# An antibody Fv against a myxobacterial HxsD-like protein

Let's begin with the surface our binder covers: a patch of helices and an adjoining loop, rich in aromatic and basic side chains. It belongs to an HxsD-like protein from a Myxococcales bacterium.

The target sequence: MTQLRFHRELYHPEAVAEALSAFAAYAELTRADDDDAIVVEVAPRYPRHARRIVGELQNYALAKTIDRGGAR

Our starting Fv: VH: QVQLVQSGAEVKKPGASVKVSCRASGYTFNKMAMSWVRQAPGQGLEWMGWIMPKVGTTDYSQKLQGRVTMTTDTSTNTVYMELRTLQSDDTAVYYCAREKFGSSSDDSDEGLDVWGQGTTVTVSS VL: DVVMTQSPLSLPVTLGQPASISCRSSQSLLHSNGNNYLNWFQQGPGQSPRRLIYKASNRASGVPDRFSGSGSGTDFTLKISRVEAEDVGVYYCMQSLESELTFGGGTKVEIK

Modelled complex:
């Protein structure tokens, strides 16, 4: 179980939602927000690829944030 | 039923590239990963790499890194494997195999559970 | 890389008799979650591989109960309690602990 923080200064909230939807097939994802960030608990479904799934989820959210013009 | 149907046999010269297709049916394509495994004549099985179709993330065997590319077309539920700069020792049968992931239950089924029929690639001068 | 070593390389068997195949890995396949990531496959003549066993001892769907897997850590065994004609072919073990999957060299099962 890995906790990720998507700070609202750095990530567009709709880009994070899009990333969570895309990766739901490959990890169990539990979202709980605080004032500064979207907080996600990540449990990868493929133990042998856990680190890659966690890393690629973050890259996907960042890429989609950039596509949307930044965090807003 | 779950099926993986691969493209037909290929004959190539050294230095060429080959692109093999694997069309999936009978399950939700984006929910599971796909591996490629090859088998040289009279030899064992060699894993080549893996793709997560929904997001396009790949991981390749260290031996083939730099020569192999896996892609998907989600509109046709198809995975492609391209192997470049072919040599004679790339002559093999190439298989796609679905990698089923486990559920949260302890007894969940997982691993390379469904295989394609194989695609023979012959590399000769 | 995790090296997988099978024995024997060739296994002539008599119909109706038991058969046993050994697989050894160069490192433990026991994950911190308690599972051993060792798989068994059968490949009949001219056919694609078929999965028999996952997580060392679990039979895949549709696999007859005459097939059983056992072992932990580095030493694993596939047993066929009563060999049938359809059991001929090459059997492979595979580790799925590490991201790079590796297979054993195979055991050819033939009817004497």
């Amino acid at each position: 179980m890995t906790q990720l923080r998507f700070h609202r200064e750095l990530y567009h909230p709709e880009a994070v939602a899009e990333a969570l939807s895309a990766f739901a097939a490959y990890a169990e994802l539990t979202r709980a927000d605080d004032d500064d960030a979207i907080v996600v608990e990540v449990a990868p479904r493929y133990p042998r690829h856990a680190r890659r799934i966690v890393g690629e989820l973050q890259n996907y959210a960042l890429a989609k944030t950039i596509d949307r013009g930044g965090a807003r | 039923q779950v099926q993986l149907v691969q493209s037909g046999a290929e004959v190539k010269k050294p230095g060429a590239s080959v692109k093999v297709s694997c069309r999936a049916s009978g399950y939700t394509f984006n929910k599971m990963a796909m591996s490629w495994v090859r088998q040289a004549p009279g030899q064992g099985l060699e894993w080549m790499g893996w793709i997560m179709p929904k997001v396009g993330t790949t991981d390749y065997s260290q031996k083939l890194q730099g020569r192999v590319t896996m892609t998907t077309d989600t509109s046709t539920n198809t995975v492609y494997m391209e192997l470049r700069t072919l040599q004679s020792d790339d002559t093999a049968v190439y298989y796609c195999a679905r990698e089923k992931f486990g559920s949260s239950s302890d007894d969940s089924d997982e691993g390379l559970d469904v295989w394609g029929q194989g695609t023979t690639v012959t590399v000769s001068s | 890389d995790v090296v997988m070593t099978q024995s024997p390389l060739s296994l002539p068997v008599t119909l109706g008799q038991p058969a046993s195949i050994s697989c050894r890995s160069s490192q433990s396949l026991l994950h911190s979650n308690g599972n051993n990531y060792l798989n068994w496959f059968q490949q009949g003549p001219g056919q694609s591989p078929r999965r028999l066993i996952y997580k060392a001892s679990n039979r895949a769907s549709g696999v007859p109960d005459r097939f059983s897997g056992s072992g932990s850590g580095t030493d694993f065994t596939l047993k066929i309690s009563r060999v049938e004609a359809e059991d001929v072919g090459v059997y492979y073990c595979m580790q799925s602990l590490e991201s790079e999957l590796t297979f054993g060299g195979g055991t050819k099962v033939e009817i004497k």

All structures here are computed, and each change in binding is a model's judgment of the interface rather than a measurement.

Binder residues carry VH or VL and are numbered sequentially along each chain; unprefixed residues are the target's. We compare each mutant with the reference, the best design so far.

## VH M52->F + VL L101->D

VH M52, in CDR-H2, lies against Y26 and I53, while VL L101, in CDR-L3, rests on R48. Replacing both is predicted to diminish binding. The phenylalanine also reaches H49 and the aspartate forms a salt bridge with R48, but VH A33 loses its backbone hydrogen bond to Y46. Perhaps the bulkier ring disturbs the fit.

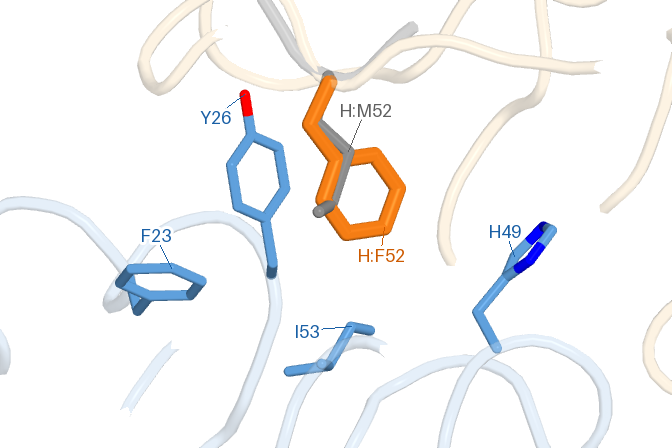
VH M52->F, old side chain gray and new orange, with target F23, Y26, H49 and I53 in blue. The close-ups each come from a single predicted structure, whose polar contacts are dashed; the description keeps to bonds found in a majority of the models.

## VH E99->Y + VH S104->N

Both sit in CDR-H3. VH E99 pairs with R48 and hydrogen-bonds to Y46 through a backbone group; VH S104 grazes E28. Predicted binding falls sharply. The pose shifts, the tyrosine only brushes R45 and Y46, and VH A33 leaves Y46. Losing the charge partner for R48 is the likely cause.

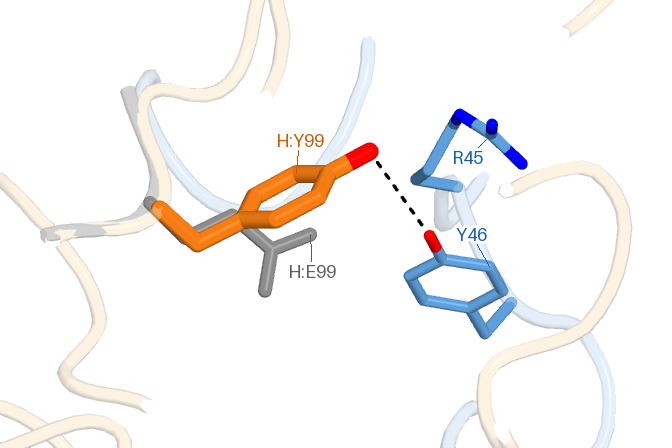
VH E99->Y near R45 and Y46, with the old binder laid onto the new pose.

## VH M52->L + VH G102->I

We return to VH M52, against Y26 and I53, along with VH G102, which skims R45. This mutant is predicted to boost binding and becomes the reference. The leucine keeps Y26, while the isoleucine meets P47 and makes a backbone-to-backbone hydrogen bond with R45. Replacing flexible glycine may steady CDR-H3 along the target loop, though either substitution could contribute.

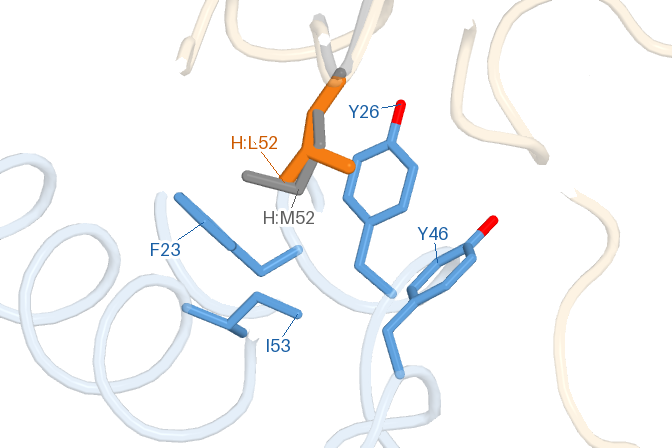
VH M52->L with F23, Y26, Y46 and I53.

## VH W50->Y + VH K100->I

VH W50 leans on H49 and hydrogen-bonds to it; VH K100 is at the fringe of Y46. Here the prediction is a boost in binding, so we carry both forward. The tyrosine holds H49 and adds R48, while the isoleucine stays peripheral. VH E99 gains a hydrogen bond to H49, although backbone bonds to Y46 disappear. The smaller ring may let its neighbors settle around H49.

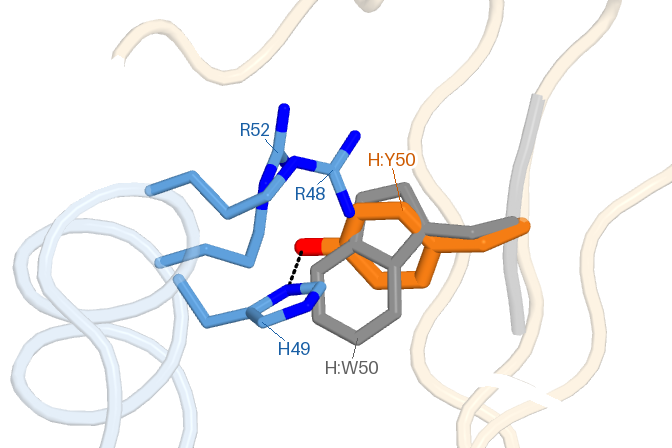
VH W50->Y with R48, H49 and R52.

## VH Y50->N + VH F101->P

Now we replace two aromatics: VH Y50, on R48 and H49, and VH F101, among Y26, Y46, H49 and I53. Predicted binding is essentially unchanged, and the reference stays. The asparagine hydrogen-bonds to H49 and R52, and the proline lies against R45 and Y46. VH A33 regains Y46, but VH D59 loses its salt bridge to R52, so gains and losses may cancel.

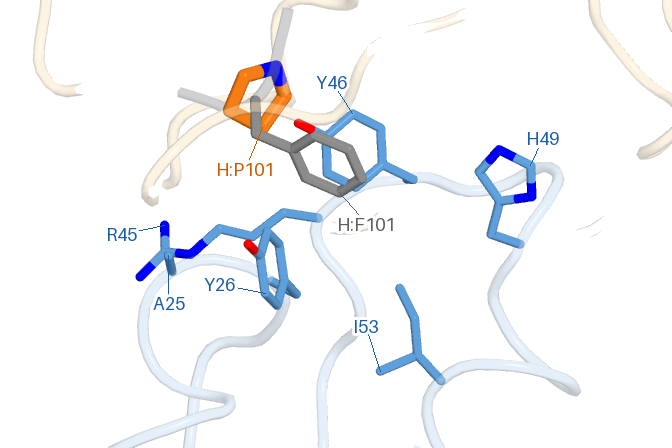
VH F101->P with A25, Y26, R45, Y46, H49 and I53.

## VH E99->Q + VH D109->I

VH E99 engages R48 and H49, and VH D109 has a backbone hydrogen bond with Y46. Removing both acids is predicted to diminish binding severely. The model cannot place this mutant reliably, so we have no new contacts to read. Glutamine keeps glutamate's shape without its charge, which suggests that charge matters, although the second substitution clouds the inference.

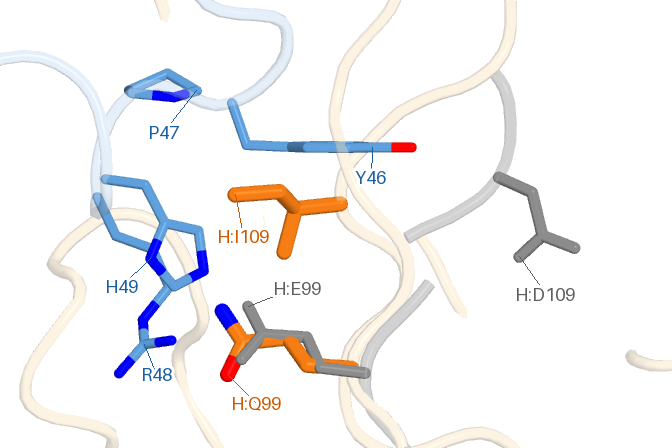
VH E99->Q + VH D109->I near Y46, P47, R48 and H49, with the mutant laid onto the earlier design's pose.

## VH L52->F + VL L101->D

VH L52 touches Y26, and VL L101 touches R48. We see a large drop in predicted binding. The phenylalanine spreads across Y26, Y46, H49 and I53, while VH F101 loses Y26 and H49, as though the rings compete for space. This time the aspartate finds no lasting partner.

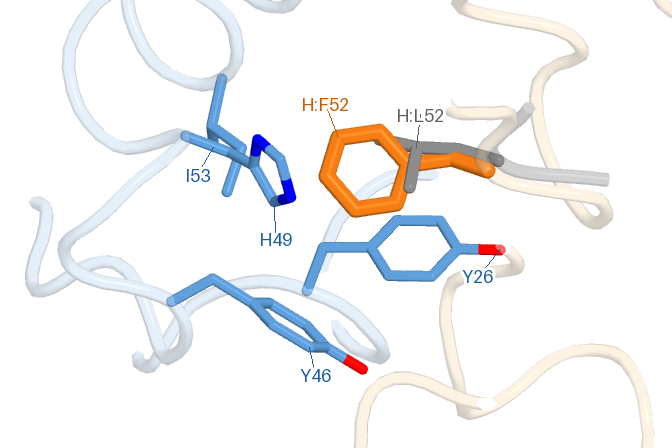
VH L52->F with Y26, Y46, H49 and I53.

## VH Y50->W + VH E110->P

This mutant restores tryptophan where VH Y50 meets R48 and H49, and puts proline where VH E110 lies against Y46. It is predicted to diminish binding greatly. The tryptophan keeps only H49, and the proline has no stable contact. Since tryptophan served in earlier references, I suspect the proline distorts CDR-H3.

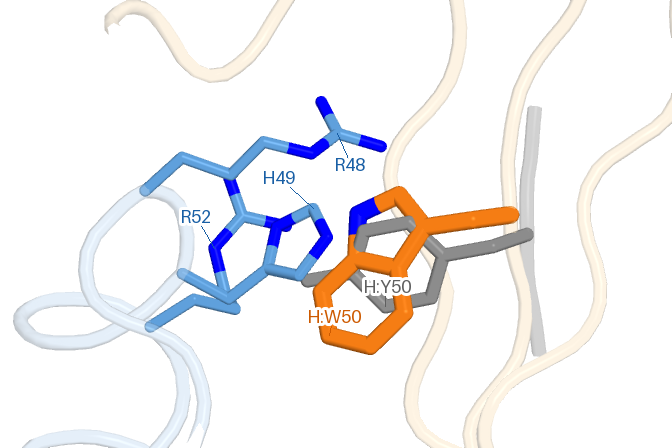
VH Y50->W with R48, H49 and R52.

## VH S104->Q + VL E100->R

These are edge positions: VH S104 grazes E28, and VL E100 makes no consistent contact. Binding is predicted to be much weaker. The glutamine brushes R45, the arginine brushes R48, and VH Y50 loses R48. Turning an acid into a base beside a positive loop plausibly brings repulsion.

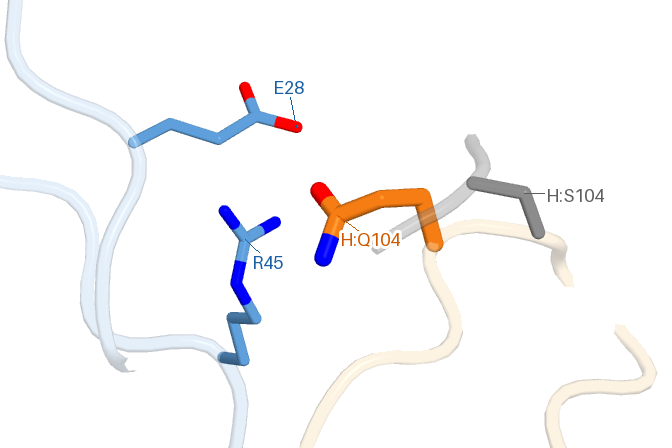
VH S104->Q near E28 and R45, with the old binder laid onto the new pose.

## VH T58->W + VH F101->M

VH T58 just reaches R52, while VH F101 sits among Y26, Y46, H49 and I53. Together, the substitutions are predicted to diminish binding. The tryptophan gains no real foothold, and the methionine misses I53. A flexible chain may fill this space less well than the ring.

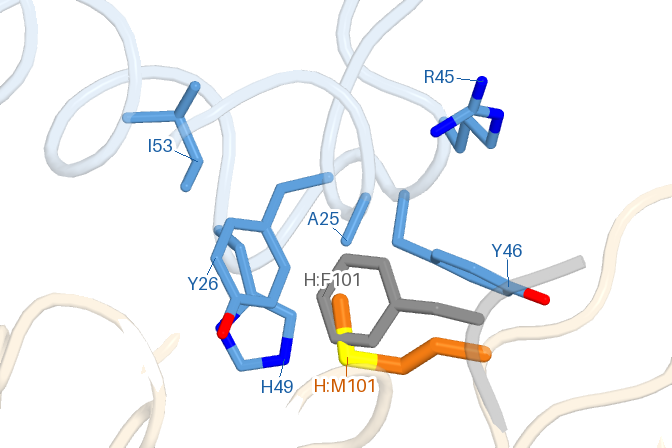
VH F101->M with A25, Y26, R45, Y46, H49 and I53.

## VH F101->L + VL E98->D

We change the same phenylalanine along with VL E98, which has a backbone hydrogen bond with R48. Predicted binding declines. The aspartate preserves that bond, but the leucine also misses I53, and VH E99 no longer presses against H49. Leucine may occupy the ring's site without matching its fit.

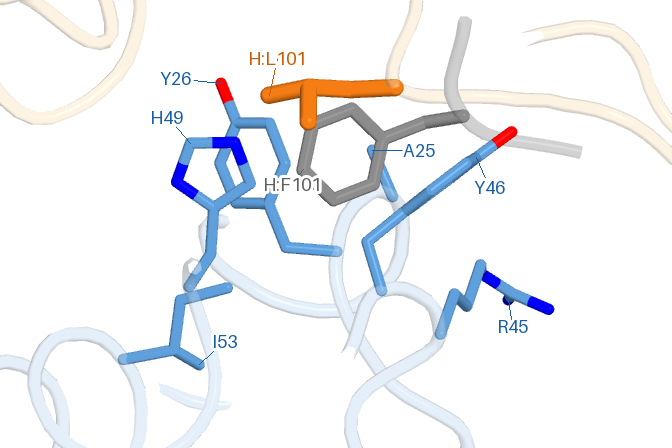
VH F101->L with A25, Y26, R45, Y46, H49 and I53.

## VH V55->A + VL H31->R

VH V55 nestles among A22, F23, Y26 and Y60; VL H31, in CDR-L1, touches P47. The pair is predicted to diminish binding. The arginine still meets P47, but the alanine retains only F23, probably leaving a hydrophobic hollow underfilled.

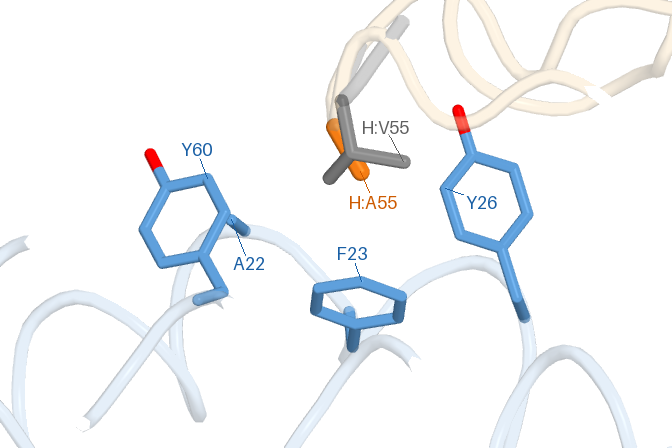
VH V55->A with A22, F23, Y26 and Y60.

## VL L97->I + VL L101->I

VL L97 skims P47 and R48, and VL L101 rests on R48. With isoleucine at both, predicted binding holds level, and we keep the reference. The contacts are the same, suggesting that these sites accept either branching pattern.

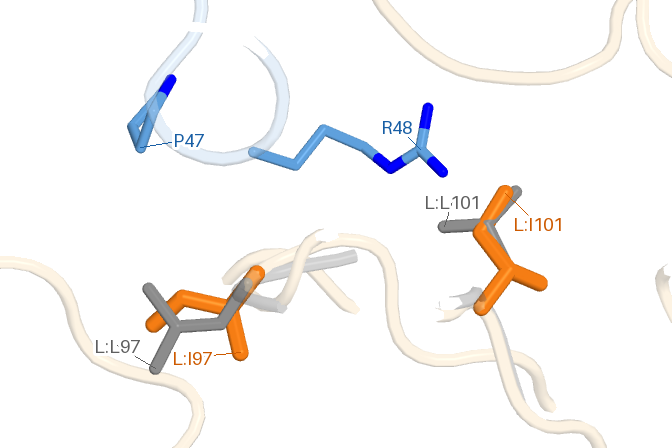
VL L97->I + VL L101->I with P47 and R48.

## VH L52->N + VH S103->T

VH L52 lies on Y26, while VH S103 lightly touches E28 and R45. The model predicts a steep loss of binding. The threonine stays marginal, near A25 and R45. The asparagine hydrogen-bonds to Y26, but VH K54 loses its backbone bond to that tyrosine and VH V55 loses A22. A polar amide seems poorly suited to this hydrophobic patch.

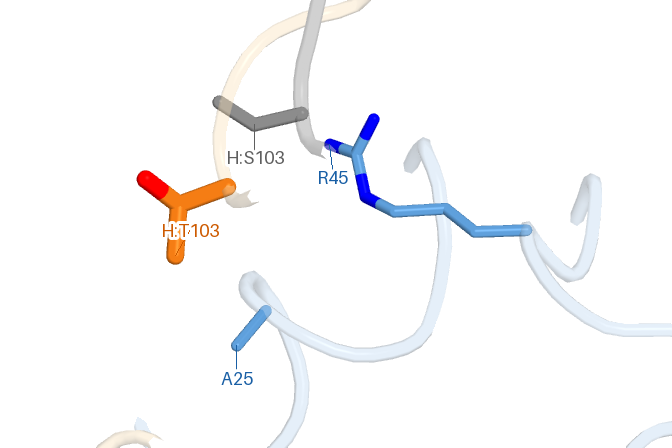
VH S103->T with A25 and R45.

## VH L52->V + VL L101->F

Here one leucine shrinks beside Y26 and another grows beside R48. This is predicted to diminish binding substantially. Both new residues keep those partners, yet VH K54 loses A22 and its bond to Y26, and VH V55 loses Y60. The shorter valine may unsettle CDR-H2, though the added ring could share the blame.

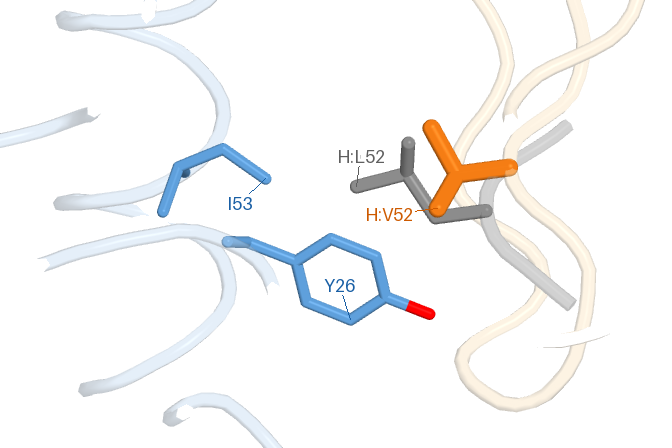
VH L52->V with Y26 and I53.

## VH L52->F + VH S103->T

Again we replace VH L52, on Y26, and VH S103, near E28 and R45. Predicted binding goes down. The ring reaches Y26, Y46, H49 and I53, and the threonine grazes R45, but VH V55 loses Y60 and VH Y50 loses R48, possibly through crowding. The asparagine mutant shares this threonine and fares worse, so the predictions prefer phenylalanine to asparagine here.

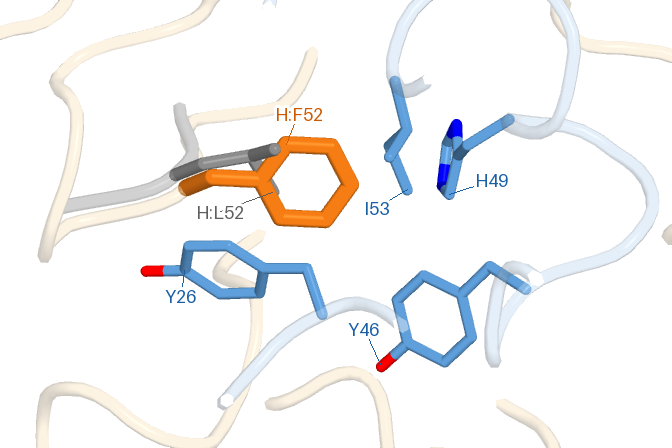
VH L52->F with Y26, Y46, H49 and I53.

## VH I100->K + VH F101->P

VH I100 borders Y46, and VH F101 contacts Y26, Y46, H49 and I53. This combination is predicted to boost binding, giving us a new reference. The restored lysine stays peripheral, and the proline lies against R45 and Y46. VH A33 recovers its backbone bond to Y46 and VH L52 reaches I53, although VH Y50 loses R48 and its bond to H49. Proline may shape CDR-H3 while freeing room for its neighbors. Our earlier proline mutant only breaks even, so the residues at VH 50 and VH 100 probably matter too.

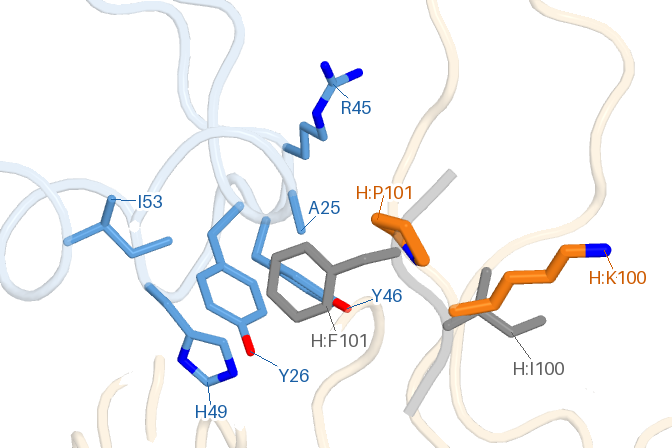
VH I100->K + VH F101->P with A25, Y26, R45, Y46, H49 and I53.

## VH P101->F + VH I102->G

VH P101 touches R45 and Y46; VH I102 touches R45 and P47 and bonds to the R45 backbone. Reverting both is predicted to diminish binding markedly. The ring reaches Y26, R45, Y46 and H49, and both new residues make backbone bonds with Y46. But VH 102 lets go of R45 and P47, VH A33 leaves Y46, and the VH D59 salt bridge breaks. The proline and isoleucine probably hold the loop in a better-fitting shape.

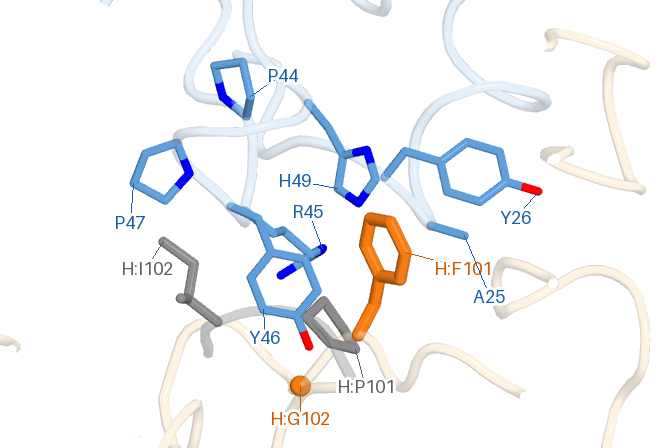
VH P101->F + VH I102->G with A25, Y26, P44, R45, Y46, P47 and H49.

## The resulting design

Our best design carries VH W50->Y + VH M52->L + VH F101->P + VH G102->I. Its interface is modelled with confidence, and it is predicted to bind far better than the start.

Its sequence: VH: QVQLVQSGAEVKKPGASVKVSCRASGYTFNKMAMSWVRQAPGQGLEWMGYILPKVGTTDYSQKLQGRVTMTTDTSTNTVYMELRTLQSDDTAVYYCAREKPISSSDDSDEGLDVWGQGTTVTVSS VL: DVVMTQSPLSLPVTLGQPASISCRSSQSLLHSNGNNYLNWFQQGPGQSPRRLIYKASNRASGVPDRFSGSGSGTDFTLKISRVEAEDVGVYYCMQSLESELTFGGGTKVEIK

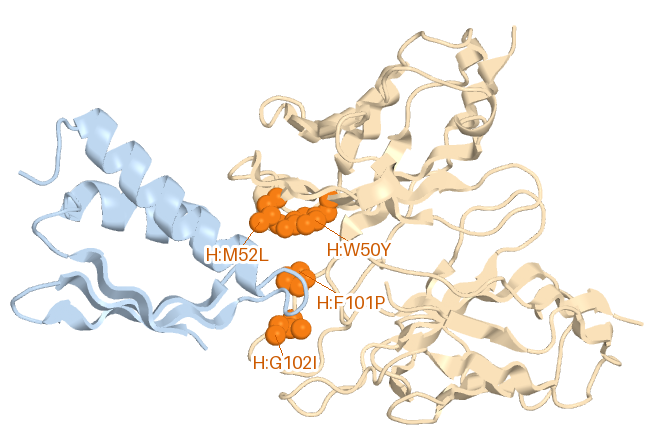
The final complex, target pale blue and binder pale orange, with side chains that differ from the start as orange spheres.

## What this target wants

Every mutant pairs two substitutions, so single-position lessons remain inferences. On the helices, the predictions favor moderate hydrophobic side chains: leucine at VH 52 against Y26 and I53, and valine at VH 55 among A22, F23, Y26 and Y60. Backbone hydrogen bonds at VH N30 and VH K54 also hold Y26.

Along the target loop, they favor proline and isoleucine at VH 101 and VH 102, tyrosine at VH 50 beside H49, and leucine or isoleucine at VL 101 against R48. Acids answer the arginines, VH E99 for R48 and VH D59 for R52.

They disfavor aromatic, polar or shorter replacements for leucine at VH 52, a smaller residue at VH 55, loss of the charge at VH 99, and added positive charge near the basic loop. Above all, they suggest that an extra contact is worth little if it dislodges those around it.